Biochemist: A tryptophan sits in a loop at the site we are considering on archaeal translation initiation factor 1A. The binder is a 94-residue minibinder.

The target sequence is: MSRRRRKRKAKAEAETGKLRVPMEGEMLAKVLRKLGGKLLEVLCEDGEIRICRIAGHLQRRFWIKVGDIVLVAPWEFQPSRCDLLYRYDKTELRRLKAKGYIKDETFMEVTEGFM

The starting binder is: QEAGESAFSPEFRERFLRELRERFPRPFDEEEVERADEEMREFLSSLSPEQLAFYNEMDQEVIRQLAENREEFEFREAYFFDFFEVFRRLLEEQ

Computed backbone of the complex, before any changes:
């Protein structure tokens, strides 16, 4: 393997090593159903069900399915609504769990809805 | 008595929910959504704590009705902003 290829692999691993973790004002949620358009119904880690909005560029980037685990930010003055920030794949979810970010193990089970 | 402070009477609540369910859907593009977001945040930040609490009580009620009536209740992106517009209009009529 060439030095250039090894360097690219190390850089790619460093960039994929950056796990999007919840920051202040953000929380994990599970997608309960798709409401049509750019809207989701989500169950958040605090036990609240929220209506989640997806920006168009994120909807094209993340193919959201029922059962996916996502990162959301509740709205400041209307906290029953939230914005989608990220969608996790299975590898990322294992890393979140290892770092102690997943408090309810049912979030580790991705359930595909047949809709 | 609280001198006309009954802005959020049972009649207001019922009228709000009825008008919201009867709104005709329309598509919003992302620029319209962004402008509405700013206007909505400014409005909500201007509400008294009691008005804001009621606004959010109504939001939770709408979300509950969507969960209970999902086959009858067509949810649209416009509904996301119709909530704000209907609430503001009814509040201004008082």

Structural biologist: The structures and outcomes I describe are all computed, not measured, so real binding may differ. Every substitution is in the binder, and each variant is compared with the current lead, initially that starting design.

Biochemist: E30 forms a salt bridge with target K38 and a hydrogen bond to the target's G56 backbone. F80 rests against target L39, I51, R53, W75 and R81. Does E30N with F80I make a better or worse binder?

Structural biologist: Neither; it is predicted to stay comparable, so the lead stands. N30 hydrogen-bonds to target K38, I80 keeps only target L39, and Y55 gains a hydrogen bond to target Q78. These may offset the losses.

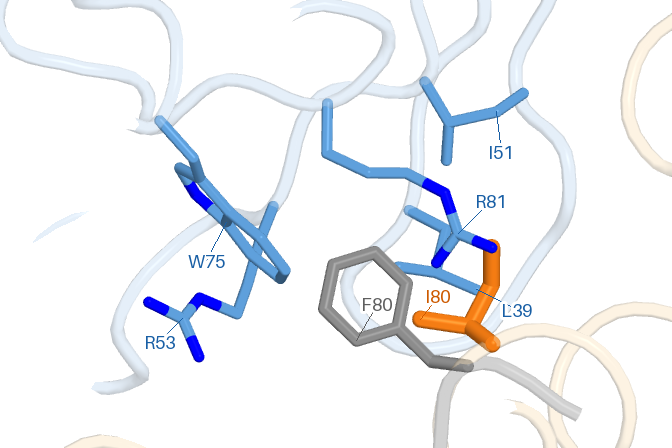
F80I near target L39, I51, R53, W75 and R81, with the old side chain gray, the new one orange and target residues blue. The close-ups each come from a single predicted structure, whose polar contacts are dashed; the discussion ignores those that don't recur across predictions.

Biochemist: Loop residue E77 lies against target G37 and K38, hydrogen-bonding to the latter's backbone. Would E77D make binding worse or better?

Structural biologist: Neither, as modelled, and it is not kept. Aspartate loses the packing but retains the charge and backbone bond, which seems to suffice.

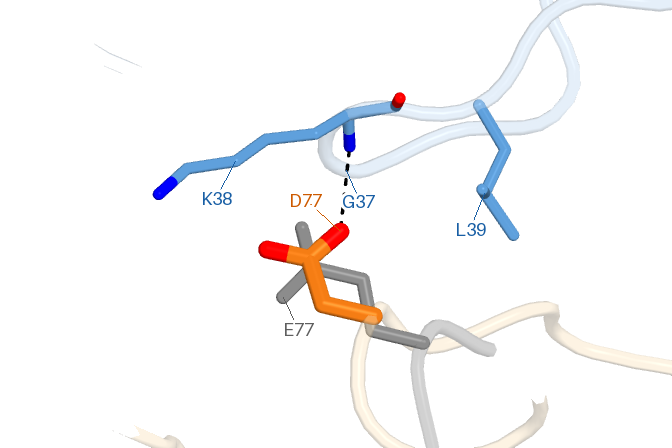
E77D beside target G37, K38 and L39.

Biochemist: Q60, in helix 3, only grazes target S80. Does Q60M bind more poorly than the current lead?

Structural biologist: Yes, according to the prediction. No reliable bound arrangement emerges, so contacts cannot explain it, though a polar side chain may suit the neighboring serine better.

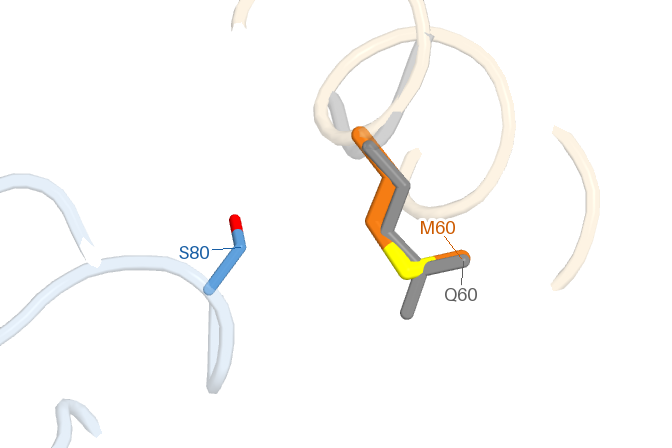
Q60M beside target S80.

Biochemist: R70, in helix 3, leans on target R33 despite their like charges. Would R70A, with F80P at that well-packed phenylalanine, compromise the hold?

Structural biologist: Yes, the expected hold is weaker. A70 still meets target R33 and D59 gains a hydrogen bond to target S80, but P80 touches only target R81. Since isoleucine appears tolerable there, I suspect proline disturbs helix 4, although neither substitution is isolated.

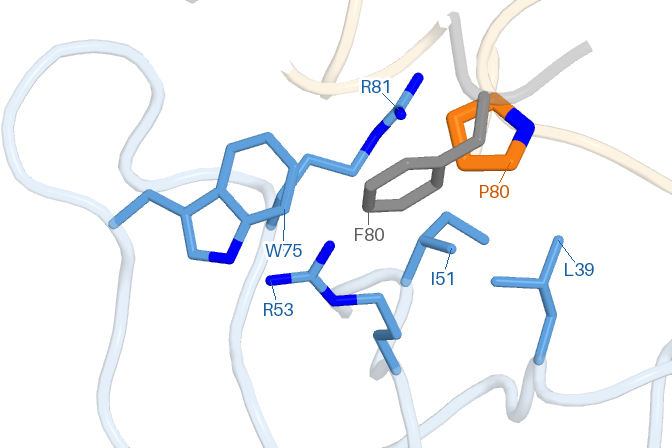
F80P near target L39, I51, R53, W75 and R81.

Biochemist: Y55, in helix 3, sits against target Q78. What is the effect of Y55M?

Structural biologist: Negative, and strongly so in the prediction. The binder cannot be placed with confidence. The aromatic ring may support both that contact and the binder's own fold.

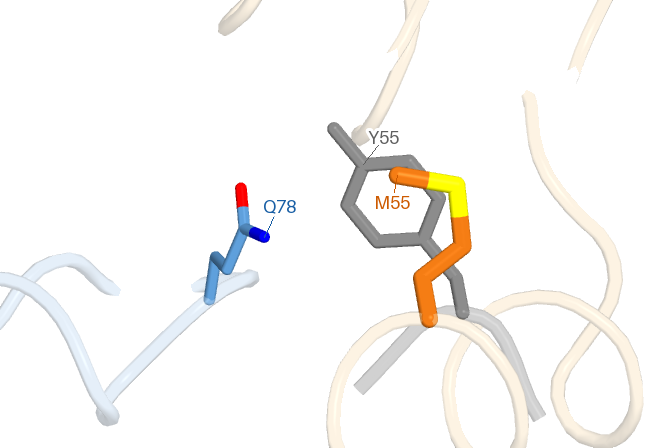
Y55M beside target Q78.

Biochemist: V33, in helix 2, brushes target R53. D59, in helix 3, hydrogen-bonds to target Q78 and pairs with target R81. Is the binder better or worse with V33H and D59N?

Structural biologist: Better, as computed, and this becomes the current lead. H33 settles against target R53, while N59 keeps the hydrogen bond and gives up the salt bridge. D37 now pairs with target R81 and touches target W75, and E30 gains target R53. Packing at Y55, I63 and F80 diminishes. The rearranged salt bridges may explain the gain, but neither substitution earns sole credit.

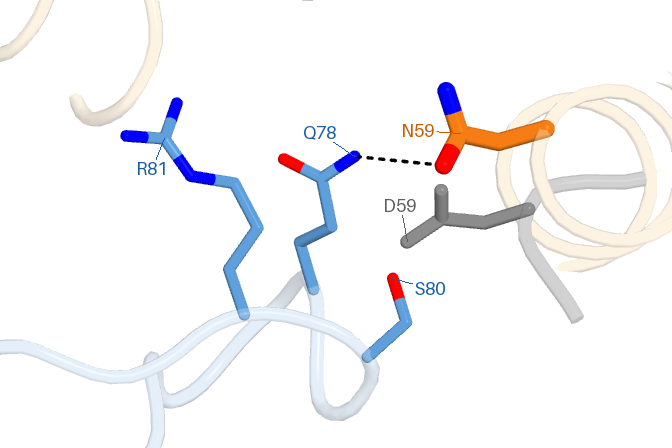
D59N near target Q78, S80 and R81.

Biochemist: L44, in helix 2, nestles among target W75, F77 and Q78. Would L44Y worsen or improve binding?

Structural biologist: It is predicted to worsen it. Tyrosine keeps those partners and adds a hydrogen bond to target Q78, while contacts shift elsewhere, including at N56. That does not clearly explain the loss; perhaps the ring is too bulky.

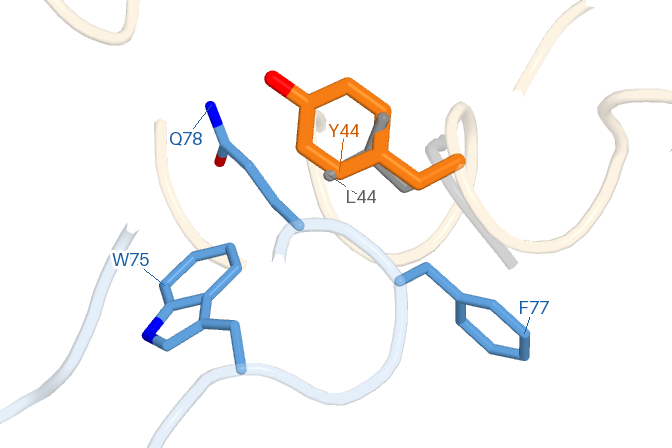
L44Y among target W75, F77 and Q78.

Biochemist: E30 now bridges target K38 and R53. In helix 3, L52 touches target F77, and N56 hydrogen-bonds to that residue's backbone. Does a variant with E30D, L52I and N56M bind more poorly?

Structural biologist: Yes, far more poorly in the model, with no dependable placement. Methionine cannot replace asparagine's hydrogen bond, and aspartate has less reach than glutamate, but any of the three could be responsible.

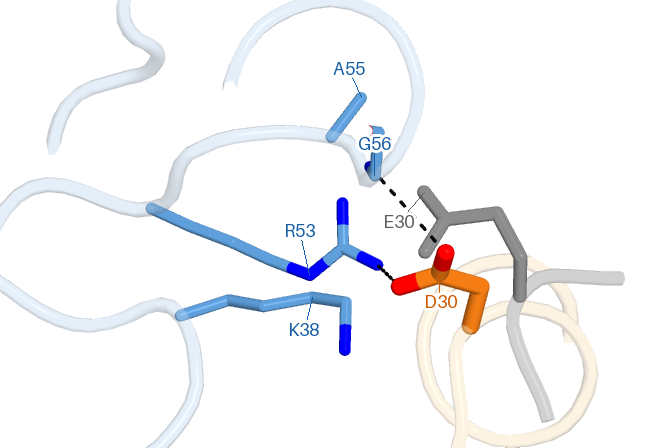
E30D near target K38, R53, A55 and G56.

Biochemist: S45, in helix 2, meets target F77, and Y55 now only skims target Q78. Would S45R with Y55D loosen the hold?

Structural biologist: Yes, a severe loss is expected, and no convincing complex forms. Removing the tyrosine ring again accompanies a large drop, although arginine could also crowd target F77.

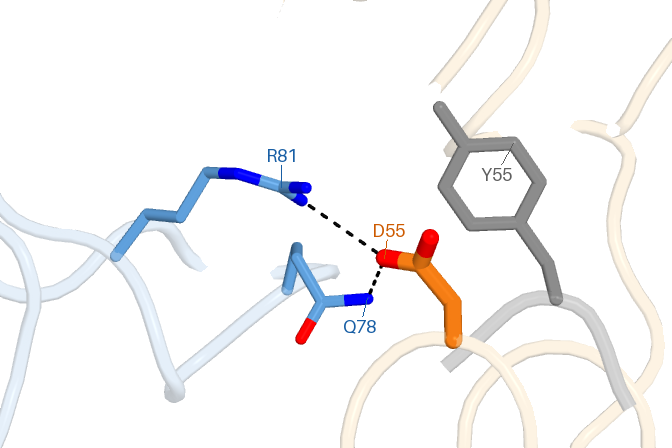
Y55D near target Q78 and R81.

Biochemist: L66, in helix 3, has no consistent contact with the target. What is the effect of L66I?

Structural biologist: Positive, by prediction, so it joins V33H and D59N in the current lead. Isoleucine has no lasting target contact either, leaving the gain unexplained. It might adjust the binder's internal packing.

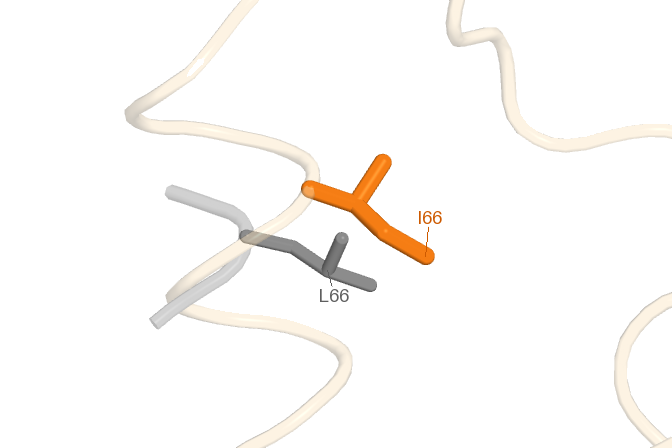
L66I, with no target residue close enough to be drawn.

Biochemist: In helix 2, E34 has no regular target partner, M40 rests on target W75, and S45 on target F77. Do E34D, M40Q and S45R make a better or worse binder?

Structural biologist: A much worse one, as modelled, without a trustworthy pose. S45R has now appeared in two large losses, which raises suspicion, but both times it has company.

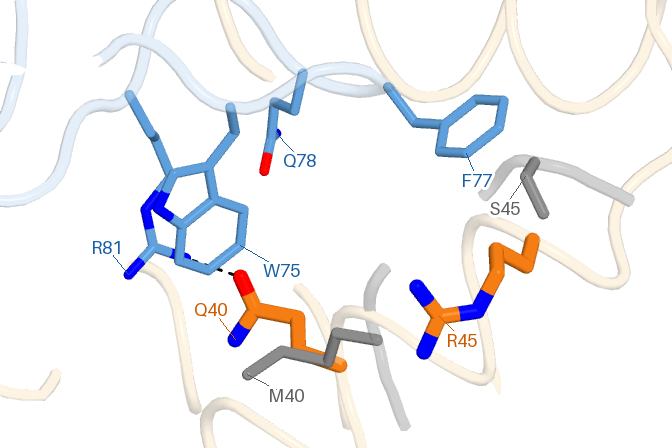
M40Q and S45R near target W75, F77, Q78 and R81.

Biochemist: Would M40A alone, at that same contact with target W75, make binding worse or better?

Structural biologist: Far worse, the prediction says, and the binder's position becomes uncertain. Alanine is probably too short to cover the tryptophan ring.

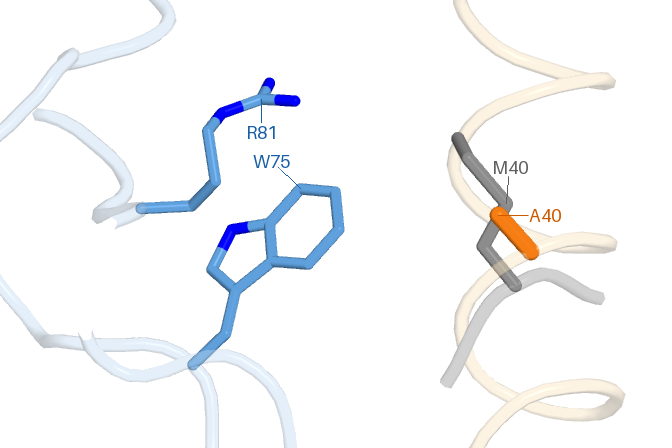
M40A near target W75 and R81.

Biochemist: R41, in helix 2, lies along target W75 and pairs with target D83. M58, in helix 3, makes no stable target contact. Does R41K with M58I bind more poorly?

Structural biologist: Yes, computed binding is much poorer. Yet lysine keeps both interactions, D37 gains a salt bridge to target R53, and E77 meets target L39. The contacts do not explain it. I58 still has no target partner, but its branched side chain might unsettle the helix.

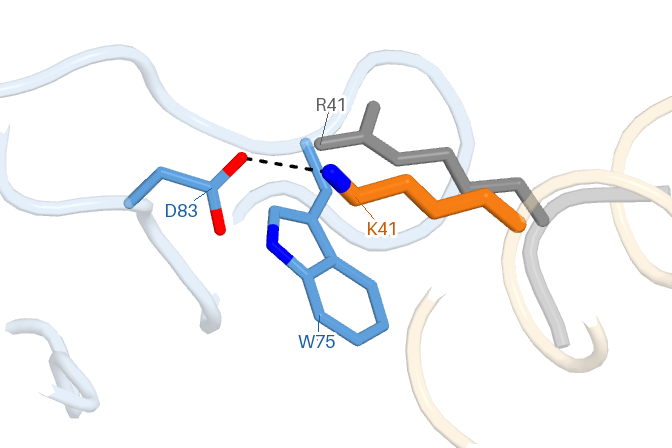
R41K beside target W75 and D83.

Biochemist: In the current lead, E77 forms a salt bridge with target K38. Would E77K compromise the hold?

Structural biologist: Yes, it is expected to weaken greatly, and no clear docking emerges. Aspartate is tolerated here, so the likely problem is placing a positive charge beside the target's lysine.

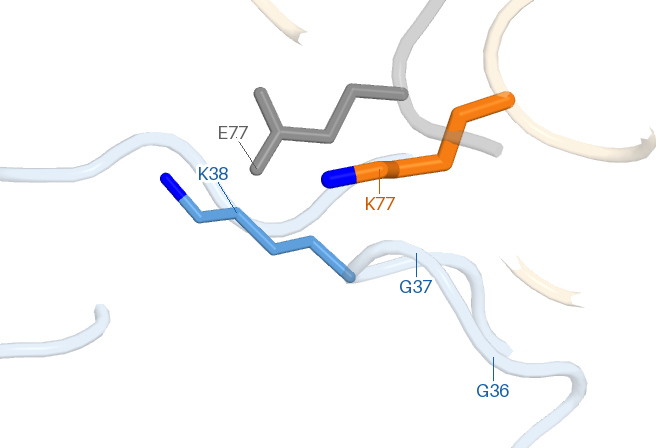
E77K laid onto the earlier design's pose, near target G36, G37 and K38.

Biochemist: H33 touches target R53, loop residue F75 covers target L35 and L39, and F80 meets target L39, I51 and R81. What is the effect of H33Y, F75E and F80L together?

Structural biologist: Strongly negative in the prediction, with the binding mode unresolved. Putting glutamate against two leucines is a plausible cause, but the other substitutions may contribute.

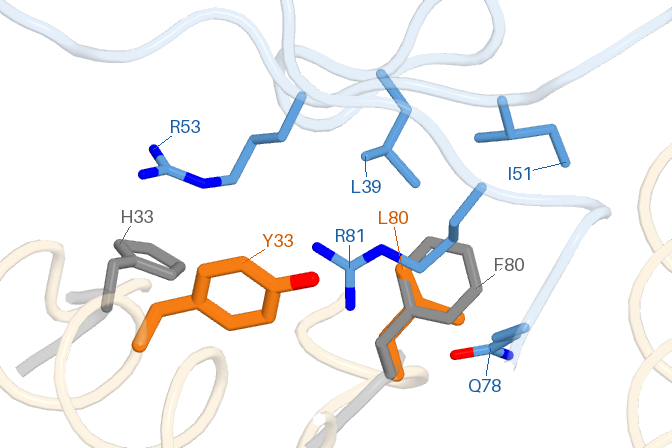
F80L and H33Y laid onto the earlier design's pose, near target L39, I51, R53 and R81.

Biochemist: E30 pairs with target K38 and R53 and tucks against target A55 and G56, bonding to the glycine's backbone. Does E30Y give a better or worse binder?

Structural biologist: A far worse one is predicted, with no credible placement. Uncharged asparagine appears tolerable in the starting design alongside F80I, so tyrosine's bulk may matter as well as the lost charge.

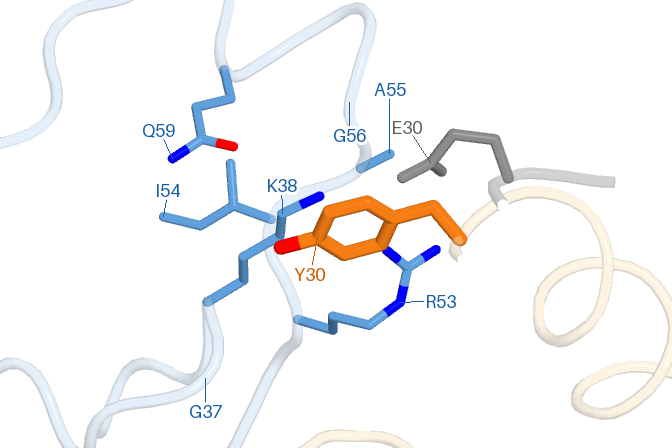
E30Y laid onto the earlier design's pose, near target K38, R53, A55 and G56.

Biochemist: M40 and R41 both lie on target W75, with R41 also pairing with target D83. A67, in helix 3, scarcely reaches target R33. Would M40Q, R41K and A67R make binding worse or better?

Structural biologist: Better, as modelled, and all three are kept. Q40 still covers target W75 and adds a hydrogen bond to target R81, while K41 preserves both contacts. R67 forms a salt bridge with target E41, despite nearby target R33, and D37 gains one with target R53. The added polar pairings probably help, though no substitution is isolated. Evidently Q40 and K41 can be accommodated, which shifts suspicion for their earlier losses toward the substitutions accompanying them.

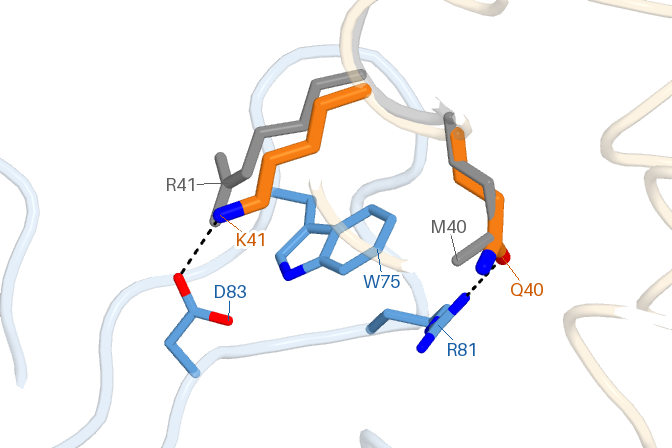
R41K and M40Q near target W75, R81 and D83.

Biochemist: Which design is best overall?

Structural biologist: That one, carrying V33H, M40Q, R41K, D59N, L66I and A67R. It is predicted to bind far better than the start, with a confidently modelled interface.

Its sequence is: QEAGESAFSPEFRERFLRELRERFPRPFDEEEHERADEEQKEFLSSLSPEQLAFYNEMNQEVIRQIRENREEFEFREAYFFDFFEVFRRLLEEQ

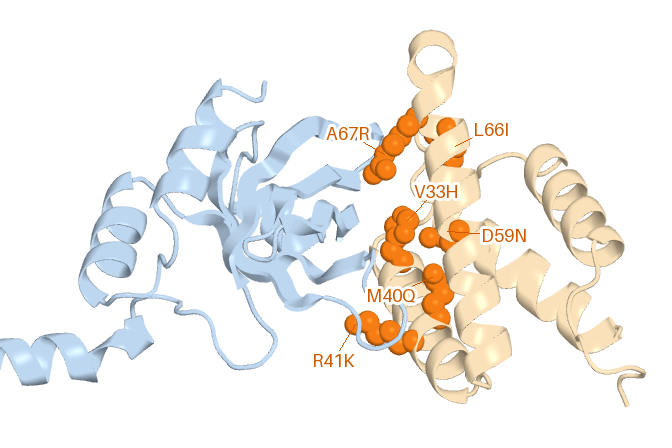
The whole final complex, with the target pale blue, the binder pale orange and side chains that differ from the start as orange spheres.

Biochemist: So what does this target want from a binder?

Structural biologist: The predictions favor side chains long enough to cover target W75 at binder positions 40 and 41, with a positive tip at 41 for target D83. Binder L44, S45, L52 and N56 fit along the target's W75 to Q78 loop, while binder I63, F75 and F80 cover the hydrophobic target residues L35, L39 and I51.

They also favor acids at binder positions 30, 37 and 77 facing the target's basic K38, R53 and R81. Binder H33 against target R53, N59, and R67 opposite target E41 are supported only in combinations. Keep binder Y55, Q60 and I66 too, since sparse contact does not make a position unimportant.

They disfavor a positive charge at binder position 77, tyrosine at 30 or 44, and alanine at 40. Less certainly, because these come only with other substitutions, they argue against arginine at 45, glutamate at 75 and proline at 80.